Scientist: How does a nanobody grip a site where hydrophobic strands lie beside acidic side chains that are costly to strip of water? The target is a Big-1 domain-containing protein from a Crocinitomicaceae bacterium.

Target: MNRENNLYNSRNWAKYLLILFVFIGIQSCYKPKSTIATITVLNDSNNSPVSGATVRLFYEDPTGINTSIIDVQNETTSEGIVNFDFSEYYKDGQAGFAVLDIEVNNTFVGVVQIEERTTTEKTVYL

Starting nanobody: QVQLQESGGGLVQAGGSLRLSCAASGTIPSNYYRGWYRQAPGKQREWVAGINRYGYTFYADFVKGRFTISRDNAKNTVFLQMNSLKPEDTAVYYCNRLPNFFSPVDDPWGKGTQVTVSS

Predicted complex (target, then binder):
């Protein structure tokens, strides 16, 4: 029975655990910021939120030839808010700035300028 | 290959006005947004104004209310009317298209046009 071998193995095991813990910590510290567009829809008459409105953000090639068309939609909450996550669209060396048209319930209401790794907030009115 | 030529810059007193022009010498796809940028010495180029395919105009906060972008599709030209100019508007002004996620601005930049606003 060799207790010194057990202590030596325990010390080596702790070294590997420490190295693993450092790798986990490093990965957590380097999470890139998300690219989010937050759209708020209000009634023009009284600034009340518009719930359940369909918000569409898009960039459309009218010729139909360009396969890089962006067209996403979702519905507003009871607060009139909807979020869009574009984080997977940006890669190193891509443009950090994009412009999309905004439609609410099939009505054009404006544009949003989206910057990489930021949250862009835009309020539109019906 | 699109070539862009800016013009209309100059020296103007604070509170004055200038009208910039941007002629393009190629085919610009109709779905591209057109825009203006500026670059002061030692600073990064920054977006100023844009116009989409429907004619909707939009502006950076620092120039909203003072600048107006417009376009003449027949001449393939965009304009920037600059009113109430301030010394901090001093920069070289450039036009180009605005990017989308899959089509970064990779057209060559023009030489730009110098705008100098004296106090």
């Amino acid at each position: 029975m060799n207790r010194e071998n057990n202590l030596y193995n325990s010390r080596n095991w702790a070294k590997y655990l420490l190295i693993l813990f450092v790798f986990i910590g490093i990965q957590s510290c380097y999470k890139p910021k998300s690219t989010i567009a937050t759209i708020t829809v209000l009634n023009d008459s009284n600034n009340s939120p518009v719930s359940g409105a369909t918000v569409r953000l898009f960039y459309e090639d009218p010729t139909g030839i360009n396969t890089s068309i962006i067209d996403v939609q979702n519905e507003t909450t009871s607060e009139g808010i909807v979020n869009f996550d574009f984080s997977e669209y940006y890669k190193d060396g891509q443009a950090g700035f994009a412009v999309l048209d905004i439609e609410v319930n099939n009505t054009f209401v404006g544009v949003v300028q989206i910057e990489e790794r930021t949250t862009t907030e835009k309020t539109v009115y019906l | 290959q699109v070539q862009l030529q800016e013009s209309g810059g100059g020296l103007v007193q604070a509170g004055g006005s200038l009208r910039l022009s941007c002629a393009a010498s190629g085919t610009i796809p109709s779905n591209y947004y057109r825009g203006w940028y500026r670059q002061a010495p030692g600073k990064q180029r920054e977006w100023v104004a844009g116009i989409n395919r429907y004619g909707y105009t939009f502006y950076a906060d620092f120039v909203k209310g003072r600048f107006t972008i417009s376009r003449d599709n027949a001449k393939n030209t965009v304009f920037l009317q600059m009113n109430s100019l301030k010394p901090e508007d001093t920069a070289v002004y450039y036009c180009n298209r605005l990017p989308n996620f899959f089509s970064p601005v990779d057209d060559p930049w023009g030489k730009g046009t110098q705008v100098t606003v004296s106090s």

Colleague: All structures and binding effects here are computed, not measured, and may be mistaken. Numbering is sequential, without an antibody scheme. Initially, CDR1 and CDR2 meet the target's acidic Glu60 and Asp101, while CDR3 covers mostly hydrophobic residues.

Scientist: Binder Arg53 forms a salt bridge with target Glu60, Pro99 rests on target Ala95 and Phe97, and Asn100 on target Tyr59. What do R53K, P99G and N100G do to binding?

Colleague: Predicted binding holds steady, though the pose is too uncertain to interpret. The start remains the running best.

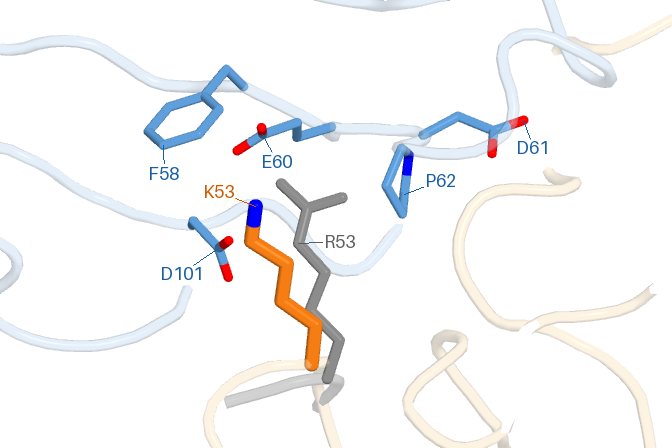
R53K (old side chain gray, new orange) with target Glu60, Pro62 and Asp101 (blue). The close-ups each come from a single predicted structure, whose polar contacts are dashed; some don't hold up in repeat predictions, and the text doesn't count them.

Scientist: Binder Tyr33 touches target Tyr59 and hydrogen-bonds to target Asp101. Does binding drop after Y33W?

Colleague: No, it is predicted to stay level, and the start stands. Tryptophan finds no lasting contact and binder Leu98 leaves target Val99, but binder Asn52 gains target Phe108, perhaps compensating.

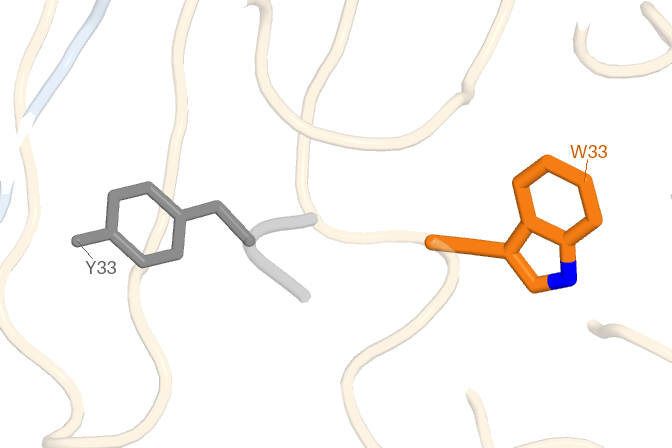
Y33W, with the old binder overlaid on the new pose and no target residue near enough to draw.

Scientist: Y33R with P99G replaces that same tyrosine and the proline on target Ala95 and Phe97. Does this mutant bind more poorly than the running best?

Colleague: No, it is predicted to bind more strongly, and both substitutions stay. Arg33 keeps target Tyr59, salt-bridges target Asp101 and hydrogen-bonds to target Val99's backbone. Gly99 only grazes target Tyr59. Charge pairing plausibly helps, though neither substitution is isolated.

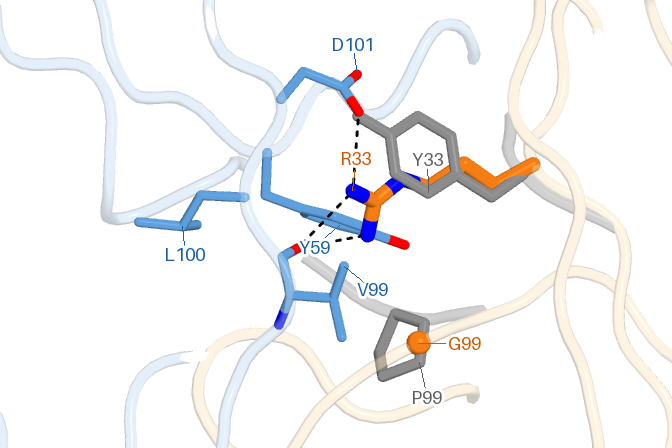
Y33R and P99G with target Tyr59, Val99 and Asp101, the old binder overlaid on the new pose.

Scientist: Binder Arg97 now pairs with target Asp61, Phe102 covers a target patch including Ile70 and Tyr90, and Ser103 meets target Tyr59. What do R97K, F102H and S103V do?

Colleague: They weaken predicted binding and are dropped. No reliable pose emerges, but polar histidine may suit that hydrophobic patch poorly.

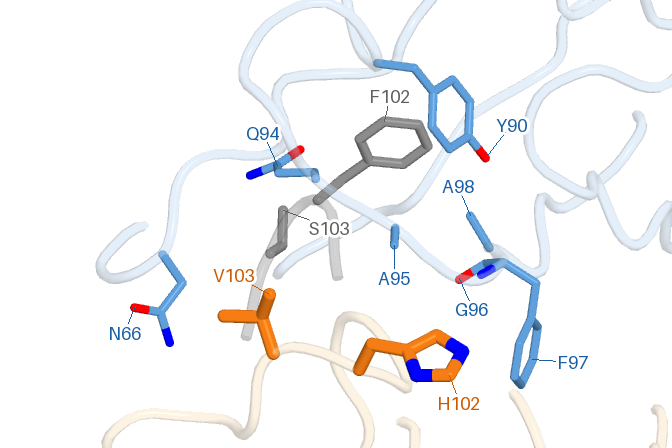
F102H and S103V overlaid on the earlier pose, with target Tyr90, Phe97 and Ala98.

Scientist: Binder Asn52 hydrogen-bonds to target Asp101, Tyr56 lies on target Phe108, Gly110 and Val111, and Phe101 on target Tyr90 and Gln94 through Ala98. Does binding fall with N52H, Y56D and F101W?

Colleague: Yes, steeply in the prediction. The pose is unresolved, though aspartate against a nonpolar surface could be costly.

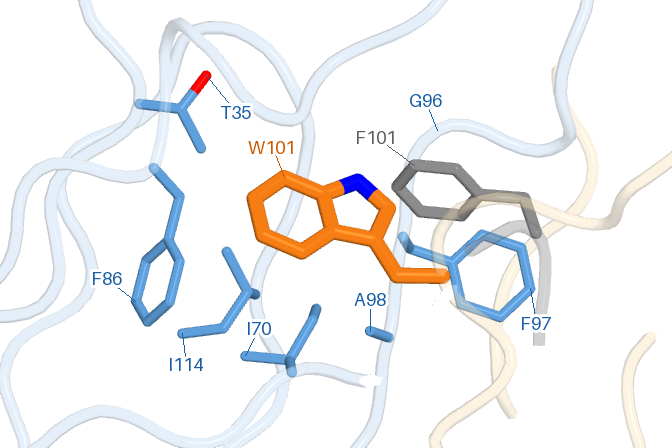
F101W with target Ile70, Phe86 and Phe97.

Scientist: Binder Asn100 touches target Ala98, Phe102 covers that hydrophobic patch, and Pro104 skims target Asn66. Is the N100P, F102V, P104Q mutant a poorer binder?

Colleague: No, modelled binding is stronger, making it the running best. Pro100 and Val102 form backbone-to-backbone hydrogen bonds with target Val99 and Phe97 respectively. Pro100 also rests on target Tyr59, and Gln104 brushes target Gly93. Strand-like pairing may outweigh binder Arg97's lost salt bridge.

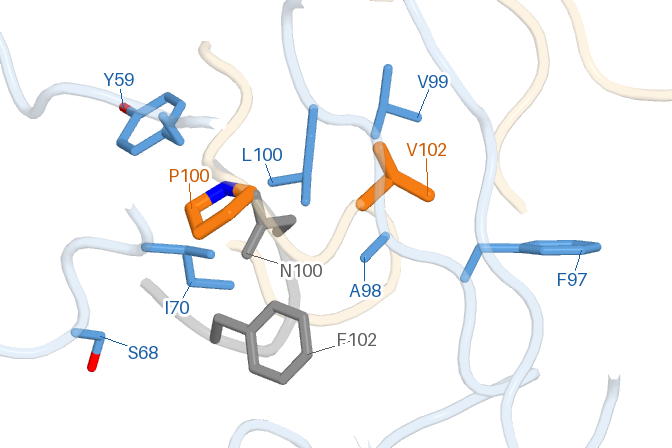
N100P and F102V with target Tyr59, Phe97 and Val99.

Scientist: Binder Arg33 holds target Tyr59, Val99 and Asp101, Tyr56 covers target Phe108, Leu98's backbone bonds to target Tyr59, and Val102 pairs with target Phe97. What do R33A, Y56F, L98F and V102I do?

Colleague: They greatly weaken predicted binding, leaving no dependable pose. Alanine cannot replace arginine's polar bonds, a plausible cause among four changes.

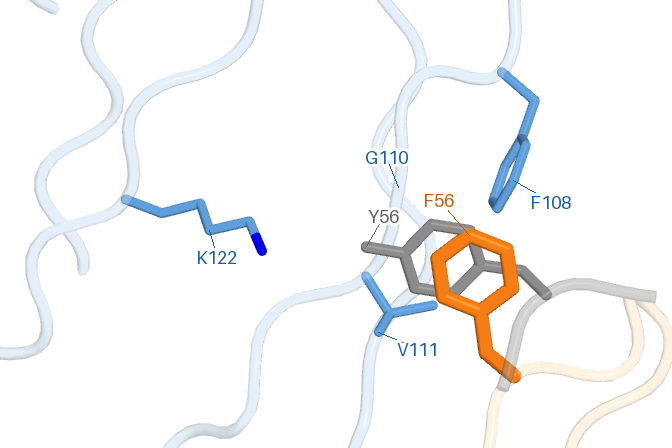
Y56F with target Phe108, Gly110 and Val111.

Scientist: Binder Tyr32 touches target Pro62 and Thr63, Arg33 bridges to target Asp101, Tyr54 meets target Phe108, and Phe58 covers target Val99 and Val111. Does binding decline after Y32Q, R33Y, Y54L and F58V?

Colleague: Yes, computed binding falls sharply. The contacts are uncertain, but giving up the charge and three aromatic contacts may remove too much.

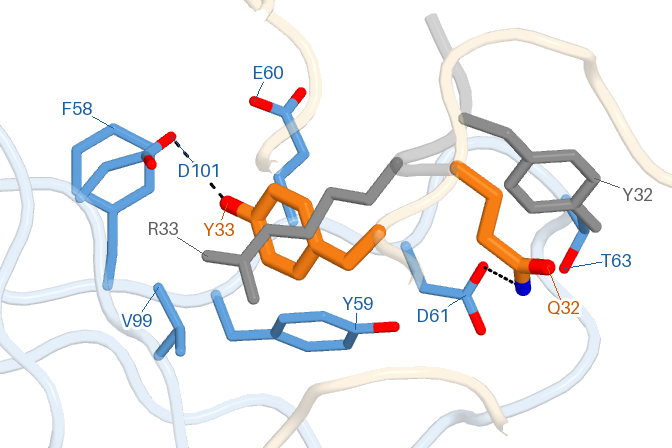
R33Y and Y32Q with target Tyr59, Thr63 and Asp101.

Scientist: Binder Tyr54 leans on target Phe108, and Pro100 on target Tyr59. Do Y54R and P100G leave binding poorer than the running best?

Colleague: Yes, it is predicted to be weaker. Arg54 keeps target Phe108 and adds salt bridges to target Glu60 and Glu103. Gly100 retains its backbone bond, but it and binder Leu98 lose target Tyr59. The new charge pairs may not repay a looser loop.

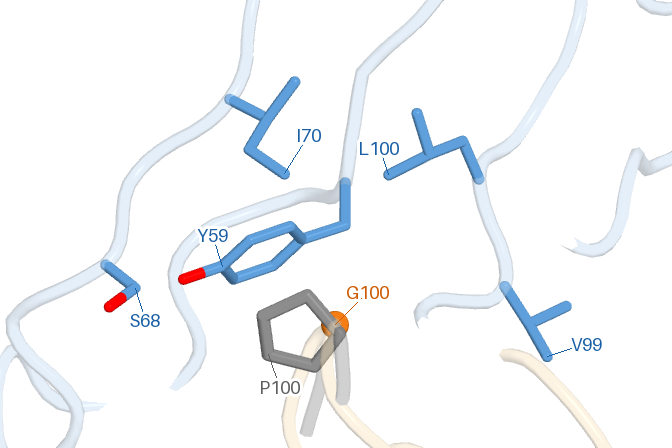
P100G with target Tyr59, Ile70 and Val99.

Scientist: Binder Tyr54 meets target Phe108, Gly99 grazes target Tyr59, and Phe101 nestles against target Ile70, Tyr90 and Ala98. What do Y54E, G99L and F101G do?

Colleague: Predicted binding becomes far weaker, with no trustworthy pose. Lost aromatic packing, crowding and repulsion from the target's acids are all candidates.

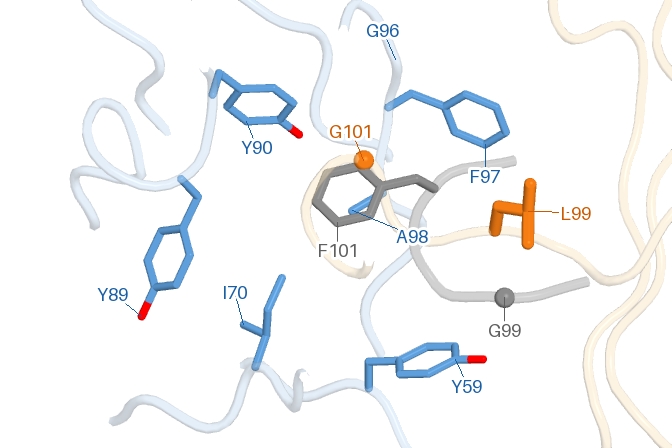
F101G and G99L with target Tyr59, Ile70 and Tyr90.

Scientist: Binder Tyr32 touches target Pro62 and Thr63, Asn52 bonds to target Asp101, and Gly99 and Gln104 skim target Tyr59 and Gly93 respectively. Does binding drop with Y32H, N52K, G99L and Q104L?

Colleague: Yes, a large drop is predicted, without a clear pose to explain it. G99L recurs here, which raises suspicion but proves nothing.

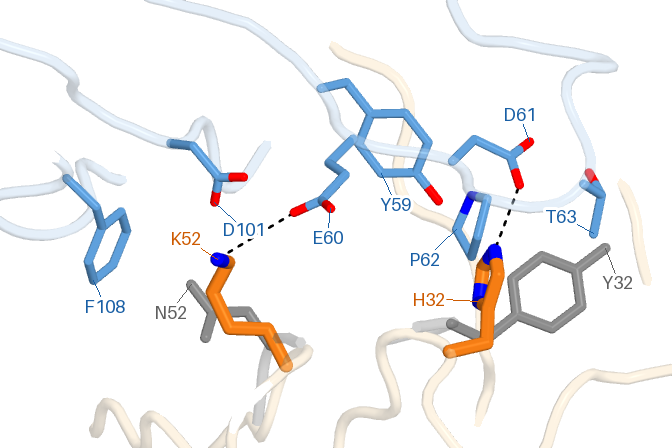
Y32H and N52K with target Pro62, Thr63 and Asp101.

Scientist: Binder Gly99 hardly reaches target Tyr59. Does G99N alone make a poorer binder?

Colleague: Yes, far poorer in the prediction. Asn99 makes no stable contact, binder Pro100 loses its backbone bond to target Val99, and binder Phe101 leaves target Ala98. Although the starting loop accommodates proline here, this one probably needs glycine's small size or backbone freedom.

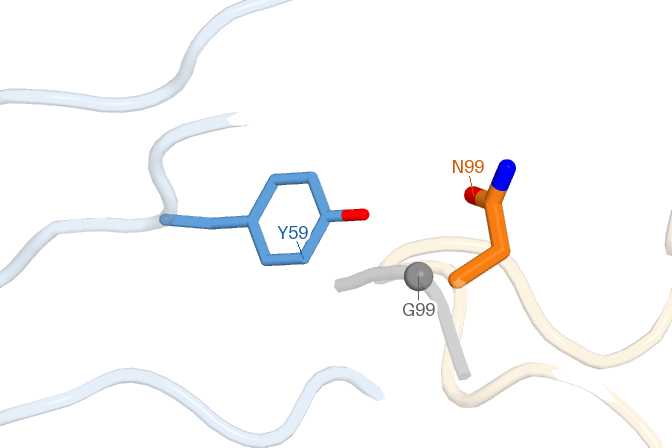
G99N with target Tyr59.

Scientist: Binder Asp106 has no lasting target contact. What does D106L do?

Colleague: It strengthens predicted binding and is kept. Leu106 merely brushes target Tyr59, and binder Val102 loses target Val99, so contacts explain little. Removing a negative charge near an acidic surface may help.

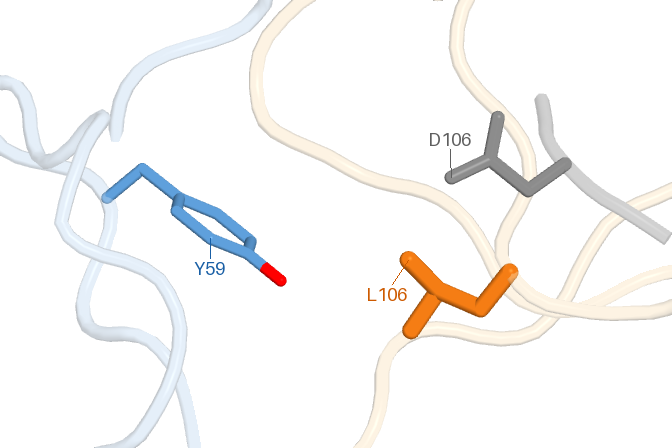
D106L with target Tyr59, the old binder overlaid on the new pose.

Scientist: Binder Arg33 bridges to target Asp101, Phe101 sits against target Ile70, Tyr90 and Ala98, and Val102 pairs with target Phe97. Does binding fall after R33V, F101W and V102Y?

Colleague: Yes, modelled binding falls heavily, and the pose is unsettled. Valine cannot form the salt bridge, and larger rings may crowd CDR3.

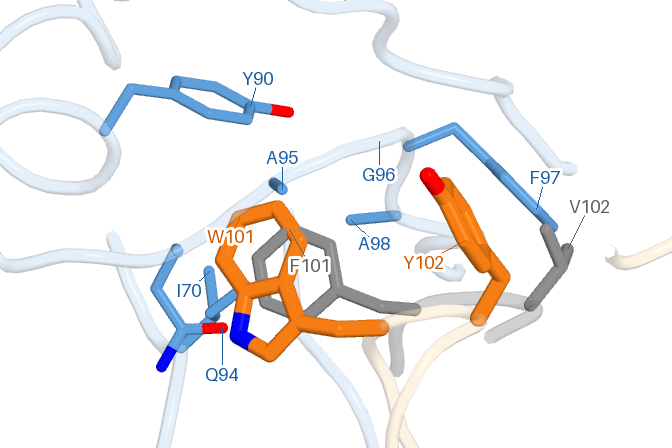
F101W and V102Y with target Ile70, Tyr90 and Phe97.

Scientist: Binder Tyr32 touches target Pro62, Arg53 pairs with target Glu60, Tyr56 covers target Phe108, Gly110 and Val111, and Thr57 has no regular partner. Is the Y32A, R53K, Y56H, T57G mutant weaker?

Colleague: No, it is predicted to bind more strongly and becomes the running best. Ala32, Lys53 and His56 keep those partners except target Gly110. Binder Pro29, Asn52 and Pro100 gain packing against target Pro62, Asp101 and Ser68 respectively, while binder Phe58 loses target Val111. Smaller side chains may collectively let the loops settle closer.

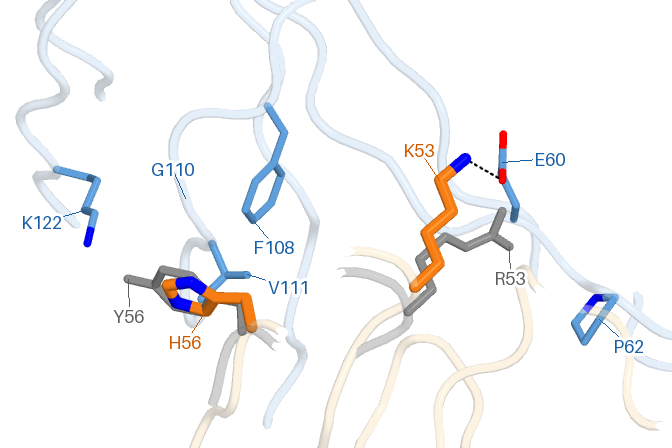
Y56H and R53K with target Glu60, Phe108 and Val111.

Scientist: Which design is best overall?

Colleague: That one, with a confidently modelled interface and far stronger predicted binding than the start. It carries Y32A, Y33R, R53K, Y56H, T57G, P99G, N100P, F102V, P104Q and D106L.

Final nanobody: QVQLQESGGGLVQAGGSLRLSCAASGTIPSNARRGWYRQAPGKQREWVAGINKYGHGFYADFVKGRFTISRDNAKNTVFLQMNSLKPEDTAVYYCNRLGPFVSQVLDPWGKGTQVTVSS

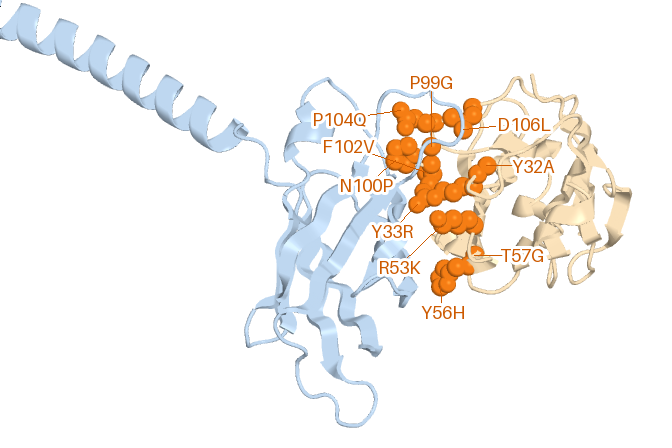
The final complex, target pale blue and binder pale orange, with side chains that differ from the start as orange spheres.

Scientist: What does this target want from a binder?

Colleague: The predictions favor well-placed positive charges: binder Arg33 against target Asp101, supported by binder Asn52, and lysine or arginine at binder position 53 against target Glu60. They favor rings at binder positions 54, 56 and 58 over target Phe108, Val111 and Val99.

In CDR3, they favor Gly99, then Pro100 and Val102 pairing with the target's strand backbone, Phe101 against target Ile70 and Tyr90, and leucine over aspartate at 106. They argue against replacing binder Gly99 in this loop. Less certainly, since those substitutions come in groups, they disfavor removing binder Arg33, resizing binder Phe101 or putting acids in CDR2.